# Exploring an antibody interface with a bacterial DUF433 protein

The starting design is an antibody Fv set against a bacterial DUF433 domain-containing protein. All structures and binding outcomes here are computed, with nothing measured in the lab.

Target sequence: MTSIATVVHSNPDILGGAPVFVGTRVPVRALIDYLGGGQPLSEFLEDFPSVTREQAVAAHEQMISFFNFSAPKPCYTEEPRTTE

Starting Fv: VH: QVQLQQSDAELVKPGASVKISCKASGYTSTGLFMHWVKQKPEQGLEWIGYIHLEFDITKYNEKFKGKATLTADKSSSTAYMQLNSLTSEDSAVYFCKMGADMYWGQGTTLTVSS VL: DIVMTQSQKFMSTSLGNRVSVTCKASQNVNYRLAWFQQKPGQSPKTLIYSASNRVSGVPDRFTGSGSGTDFTLTINNVQSEDLAEYFCQQHYKYPYTFGGGTKLEIK

Backbone model:
């Protein structure tokens, strides 16, 4: 599991310091809005191709853990890999 | 609480174009996806497409590509759907719907009549 | 396109009974299925999202179940205000298609 510090960072020169995916100008809020708006992860990745699936999953799982959500693990649009 | 207010009913002639608006007011913690849905009398619902109000990303049902154009004005929280080259087949009630599952506009009736 | 089938176009029941509305997807849509209620002359109202999650304010006599391809909306203790048409919609892959609807009559 990738830690949040390796997939998200803030830089004042990028979007006024808003949290972004490392190596991109894509705000983490976009992922939250897509998944919170009911869109599958695959549509987020299609629309923001500079973000890898690994980055998106790692960031989302870390946010779930940080906020101590009791909701079921999210179902990503592609079936979870059975060997995970 | 989010409320969606759509523009008034339209009566138009074949071949014209129309632009239906949907203004969101209030706040939601869910995504800013505005979906559009068509309903003809005695028929089911058809998904037309969506637009994301902040990022301006659109997705269309292939059936409506060329017929519908979705736009948004982020500063006024208003989505627009333009319908082109109208025929009687376009006569329907059109709904906007925001978020995955929660908020529907009141509907805009479009009548295309010669 | 994913085809959503509601095989029961009309259903009739009595007050207090339990009724089940079914919806079948032509391919796996996981849990990405919503149920809507539409009363005559009104906009649709969302009842259930993600197959089983009740929208706030919807009575608990409405329950959603199923996953994958087979889904059910169950209405317990049917009330007169439940006279409506009920639709399913998948939100797994665009175009986000609807079922054909099921009209519920209350005797």
């Amino acid at each position: 599991m990738t830690s949040i510090a390796t997939v998200v960072h803030s830089n004042p020169d990028i979007l006024g310091g808003a949290p972004v995916f490392v190596g991109t100008r894509v705000p983490v809020r976009a992922l939250i809005d897509y998944l919170g708006g009911g869109q599958p992860l695959s549509e987020f990745l299609e629309d923001f191709p500079s973000v890898t699936r690994e980055q998106a999953v790692a960031a989302h799982e870390q946010m779930i853990s940080f906020f101590n959500f009791s909701a079921p693990k999210p179902c990503y649009t592609e079936e979870p890999r059975t060997t995970e | 609480q989010v409320q969606l207010q759509q523009s008034d009913a339209e009566l138009v002639k074949p071949g014209a174009s129309v632009k239906i608006s949907c203004k969101a007011s209030g706040y939601t913690s869910t995504g800013l996806f505005m979906h559009w849905v068509k309903q003809k009398p005695e028929q089911g619902l058809e998904w037309i497409g969506y637009i994301h109000l902040e990022f301006d990303i659109t997705k269309y049902n292939e059936k409506f590509k060329g017929k519908a154009t979705l736009t948004a004005d982020k500063s006024s929280s208003t989505a627009y759907m333009q319908l082109n080259s109208l025929t009687s087949e376009d006569s329907a009630v059109y709904f906007c719907k925001m978020g995955a599952d929660m908020y529907w506009g009141q509907g805009t009736t479009l009548t295309v009549s010669s | 396109d994913i085809v959503m089938t509601q095989s029961q176009k009309f259903m009739s029941t009595s007050l207090g009974n339990r009724v089940s509305v079914t919806c079948k997807a032509s391919q796996n849509v996981n849990y990405r299925l919503a149920w809507f209620q539409q009363k005559p002359g009104q906009s649709p109202k969302t009842l259930i999202y993600s197959a089983s999650n009740r929208v706030s304010g919807v009575p608990d006599r409405f329950t959603g179940s199923g996953s994958g391809t087979d889904f059910t909306l169950t209405i317990n203790n049917v009330q007169s205000e439940d006279l409506a048409e009920y639709f399913c919609q998948q939100h797994y892959k665009y175009p986000y298609t609807f079922g054909g609807g099921t009209k519920l009559e209350i005797k």

Numbering runs sequentially along each chain. Heavy F33 rests on target Y34, G37 and Q39, while heavy H52, E54, F55 and K59 meet target D33, R29, F48 and D47, respectively. Light R32, H91, Y94 and Y96 cover the target's G38–P40 loop and helical residues E43 and E46.

Each mutant is compared with the current lead, initially this design.

## 1. Loops H2, H3 and L3

Q: Heavy F55 packs against target A30 and F48, heavy G99 grazes G37, and light Y96 hydrogen-bonds to Q39 and E43. What does heavy F55V + heavy G99R + light Y96L do to engagement?

A: Probably much weaker engagement, with no reliable pose. Valine offers less packing surface and leucine cannot make tyrosine's hydrogen bonds, so either may contribute.

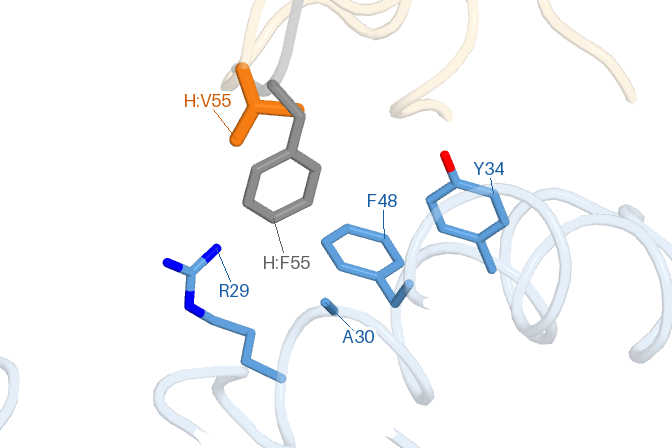
Heavy F55V overlaid on the earlier pose near target A30 and F48, with the old side chain gray, the new orange and target residues blue. Only one of the repeated predictions is pictured each time, with dashes for its possible hydrogen bonds; a bond that most other predictions lack is treated as absent in the text.

## 2. Loop H1

Q: Heavy S29 has no steady contact, while heavy G31 and L32 brush target D33. Is the interaction likely to be reinforced by heavy S29F + G31D + L32N?

A: No, likely badly undermined. No convincing pose emerges, possibly because the new aspartate would sit near the similarly charged target D33.

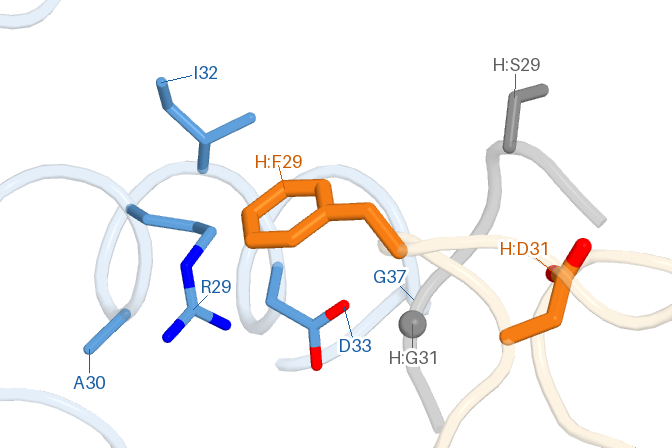
Heavy S29F + G31D overlaid on the earlier pose near target R29 and D33.

## 3. Loops H1 and L3

Q: Heavy F33 rests on target Y34, G37 and Q39. Light Y92 grazes P40, and light Y94 contacts E43 and E46. With heavy F33H + light Y92N + light Y94R, is binding predicted to drop?

A: No, it's predicted to rise, making this the current lead. In a shifted pose, light R94 forms salt bridges with target E43, E46 and D47, and heavy H33 retains packing against Y34 and Q39. Matching that acidic patch is a plausible reason, though no substitution is tested alone.

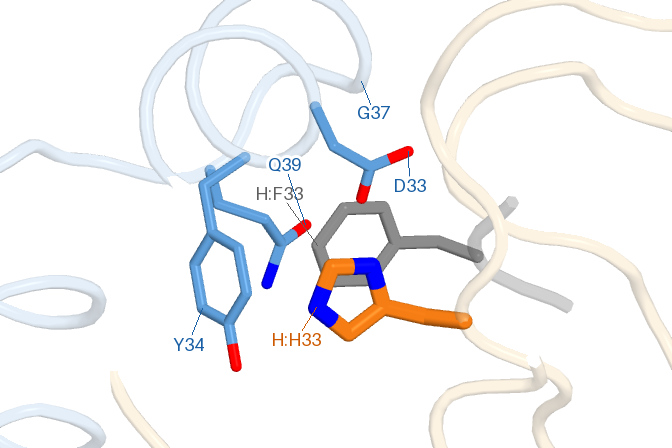
Heavy F33H beside target Y34, G37 and Q39.

## 4. Loops L1 and L3

Q: Light R32 holds target G38 and P40, light R94 pairs with the acidic patch, and light Y96 bonds to Q39 and E43. Is light R32P + R94K + Y96G affinity-enhancing, affinity-reducing or neutral?

A: Predicted to be strongly affinity-reducing, without a dependable pose. Lysine preserves the charge, so suspicion falls more on proline and glycine, which lack hydrogen-bonding side chains.

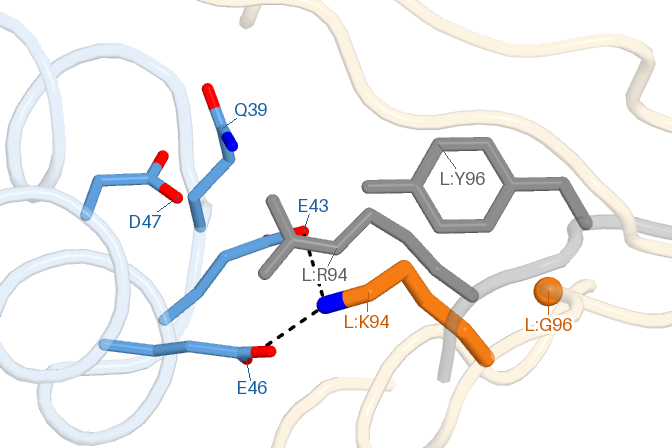
Light R94K + Y96G near target Q39, E43, E46 and D47.

## 5. The heavy-chain loops

Q: Heavy G31 bonds to target D33 through its backbone, heavy F55 packs against P27, A30, D33 and F48, and heavy A100 skims G37. Would heavy G31S + F55L + A100K help or hurt?

A: Help, the model predicts, and this becomes the current lead. The pose moves, with heavy S31 and K100 bonding to the backbones of target D33 and G36, respectively. Heavy L55 packs against P27, R29 and A30. The added polar side chains may anchor the helix end.

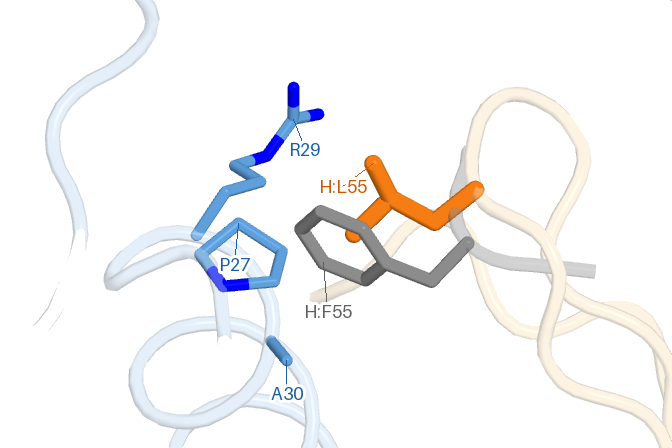
Heavy F55L near target P27, R29 and A30, with the old binder overlaid on the new pose.

## 6. Loops H1, H2 and L3

Q: Heavy H33 contacts target Y34 and Q39, heavy H52 bonds to D33, and light R94 pairs with E43 and D47. How does heavy H33F + heavy H52Y + light R94L affect engagement?

A: Probably weaker engagement. Heavy Y52 adds packing against target A30 and Y34, but light L94 has no salt bridges and heavy F33 no bond to Q39. Those losses may outweigh the gain.

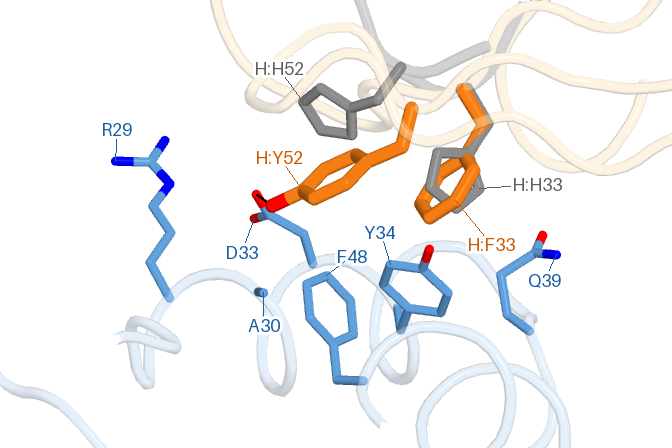
Heavy H52Y + H33F near target D33, Y34 and Q39, with the old binder overlaid on the new pose.

## 7. Loops H2, L1 and L3

Q: Heavy Y50 bonds to target Y34 and Q39, light N30 grazes E78 and E79, and light R94 pairs with E43 and D47. Is heavy Y50S + light N30H + light R94H likely to reinforce the interaction?

A: No, likely severely undermined, with no trustworthy pose. Serine probably cannot match tyrosine's reach, and a mostly neutral histidine is a poor partner for clustered acids.

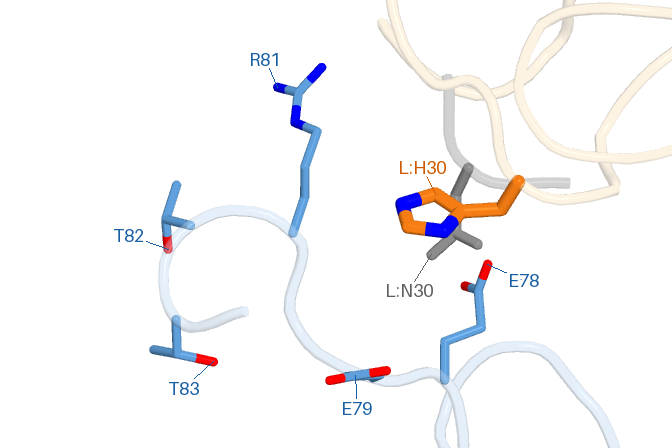
Light N30H near target E78 and E79.

## 8. The heavy-chain loops again

Q: Heavy L32 packs against target R29, heavy H52 bonds to D33, and heavy G99 has no steady contact. Assume heavy L32N + H52Y + G99Q. Is binding predicted to drop?

A: No, it's predicted to rise, and the current lead takes all three. As the pose adjusts, heavy Y52 keeps the D33 bond while packing against target A30, Y34 and F48. Heavy Q99 bonds to Q39 and the G37 backbone. Heavy N32 makes little contact, so the other two seem likelier contributors.

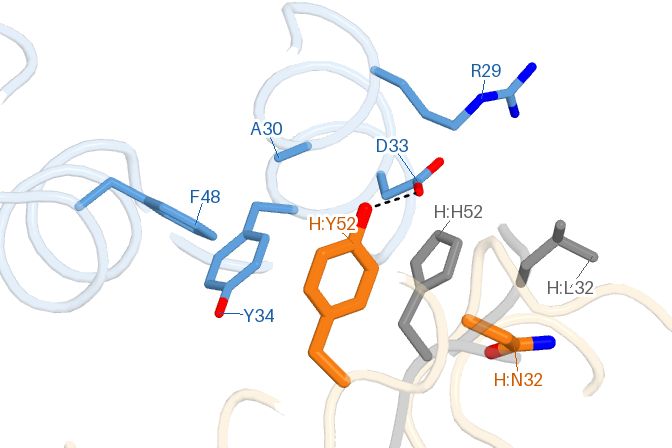
Heavy H52Y + L32N near target A30, D33, Y34 and F48.

## 9. Loops H1, H2 and L3

Q: Heavy N32 brushes target D33, light K93 brushes E43, and heavy Y52 contacts A30, D33, Y34 and F48. How would you categorise heavy N32Y + heavy Y52H + light K93N?

A: Affinity-reducing, in the prediction. Heavy H52 keeps the D33 bond but loses the packing, the likeliest cost. Neither of the other new residues makes steady contact.

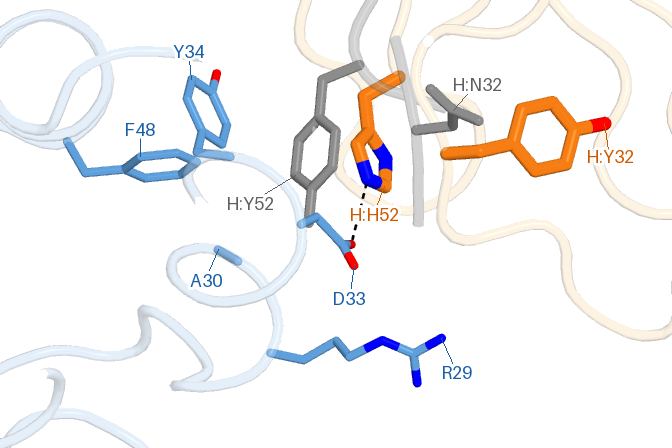
Heavy Y52H + N32Y near target D33, Y34 and F48.

## 10. Loops H1 and L1

Q: Heavy S31 bonds to target R29 and D33, heavy N32 grazes D33, and light R32 holds G38 and P40. Would heavy S31D + heavy N32H + light R32Q help or hurt?

A: It is expected to hurt. Heavy D31 puts negative charge beside target D33, and light Q32 loses the bond to the G38 backbone. Either could explain the decline.

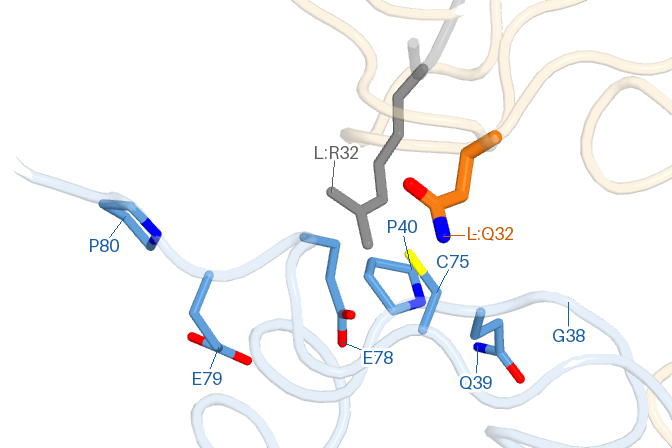
Light R32Q near target G38, P40, C75 and E78.

## 11. Loop H2

Q: Heavy Y52 lies along the target's A30–Y34 stretch, heavy L55 packs against P27 and F48, and heavy K59 pairs with D47. Predict engagement after heavy Y52V + L55W + K59Q.

A: Probably far weaker. Heavy W55 touches more residues, but heavy V52 scarcely reaches target Y34, and heavy Q59 trades a salt bridge for a hydrogen bond. Two bonds to target Q39 also vanish as the pose shifts. Extra bulk apparently cannot compensate.

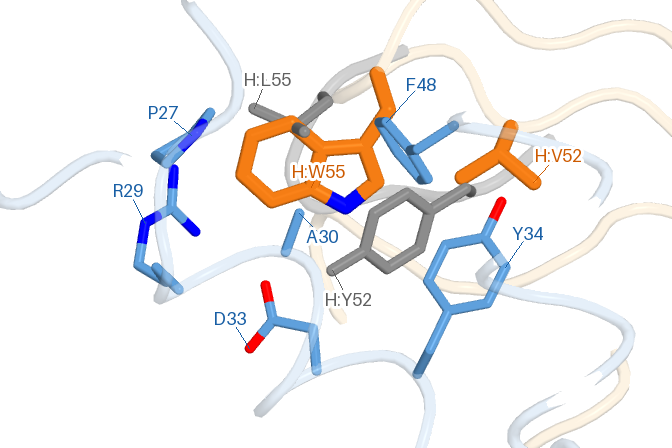
Heavy L55W + Y52V near target P27, A30, Y34 and F48.

## 12. Loops H2, H3 and L3

Q: Heavy Y52 and K100 both engage target D33, the latter through a salt bridge, while light K93 skims E43. Is heavy Y52H + heavy K100R + light K93A likely to reinforce the interaction?

A: No, likely undermined. Heavy H52 hardly meets the target, and heavy R100 contacts G36 and G37 instead of D33. Retaining a charge may not suffice when its partner is lost.

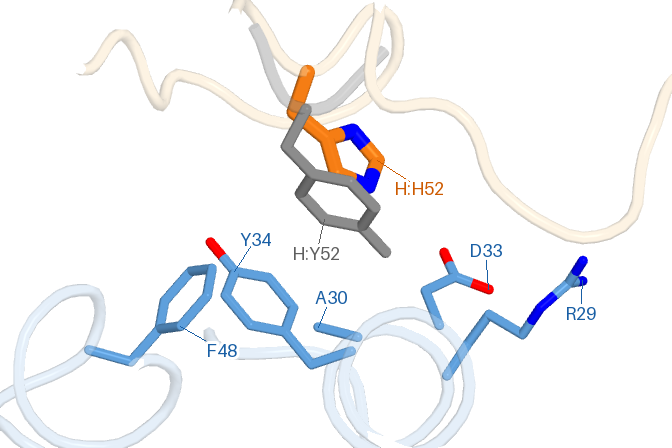
Heavy Y52H near target D33 and Y34.

## 13. Loops H1, H2 and L1

Q: Heavy S31 and Y52 both bond to target D33, and light R32 to the G38 backbone. Given heavy S31G + heavy Y52W + light R32S, is binding predicted to drop?

A: Yes, predicted to drop sharply. Heavy W52 still packs against target A30, Y34 and F48, but all three hydrogen bonds disappear, along with two to Q39. Aromatic packing alone seems insufficient.

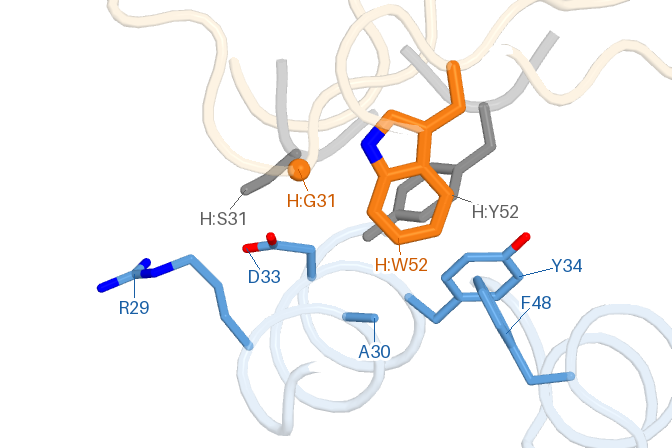
Heavy Y52W + S31G near target R29, D33 and Y34.

## 14. Loops H1, H3 and L3

Q: Heavy S31 bonds to target R29 and D33, heavy K100 pairs with D33, and light N92 grazes P40 and E43. Which affinity category fits heavy S31N + heavy K100N + light N92I?

A: Predicted affinity-reducing. Heavy N31 has no steady contact, heavy N100 bonds to the target G37 backbone instead, and light I92 stays peripheral. Losing two partners for D33 probably matters most.

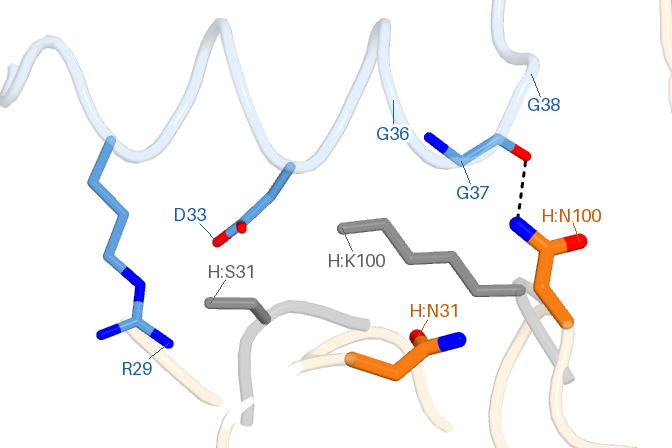
Heavy K100N + S31N near target R29, D33 and G37.

## 15. Loops H2, H3 and L3

Q: Heavy Y52 contacts target A30, D33, Y34 and F48, heavy Q99 bonds to G37 and Q39, and light N92 brushes P40 and E43. Would heavy Y52H + heavy Q99G + light N92Y help or hurt?

A: Hurt considerably, by prediction. Heavy H52 contacts only target D33, heavy G99 loses both bonds, and light Y92 remains marginal. This suggests that heavy Y52 and Q99 matter, without separating their contributions.

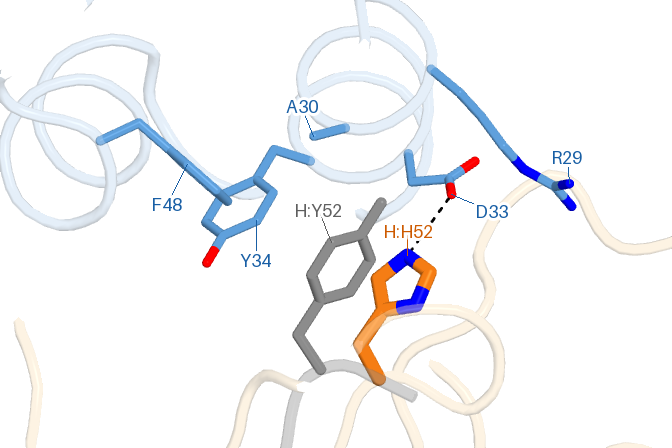
Heavy Y52H near target A30, D33, Y34 and F48.

## What this target wants

Mutant 8 is the overall best, predicted to bind far better than the start, with moderate confidence in its interface. It carries heavy G31S + L32N + F33H + H52Y + F55L + G99Q + A100K and light Y92N + Y94R.

Final Fv: VH: QVQLQQSDAELVKPGASVKISCKASGYTSTSNHMHWVKQKPEQGLEWIGYIYLELDITKYNEKFKGKATLTADKSSSTAYMQLNSLTSEDSAVYFCKMQKDMYWGQGTTLTVSS VL: DIVMTQSQKFMSTSLGNRVSVTCKASQNVNYRLAWFQQKPGQSPKTLIYSASNRVSGVPDRFTGSGSGTDFTLTINNVQSEDLAEYFCQQHNKRPYTFGGGTKLEIK

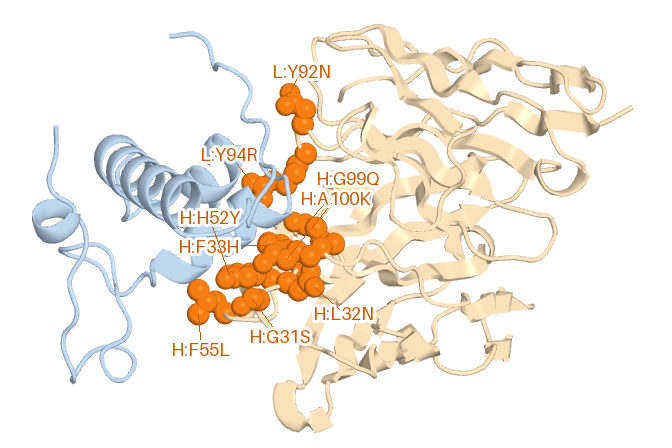
The final complex, with the target pale blue, the binder pale orange and changed side chains as orange spheres.

Because substitutions came in groups, individual preferences are inferences. The predictions favor positive charge facing the target's acids: light R94 at E46 and D47, heavy K59 at D47, and heavy K100 at D33, supported by a small hydroxyl at heavy 31.

They favor tyrosine at heavy 52, which both bonds to target D33 and packs against A30, Y34 and F48, with hydrophobic heavy L55 and I57 alongside. Hydrogen-bonding side chains suit the target's G37–Q39 loop (heavy H33, Y50 and Q99, and light R32) and E43 (light Y96).

They argue against an acid at heavy 31, uncharged residues at light 94, shorter side chains at light 32 or 96, and trading hydrogen bonds for bulk.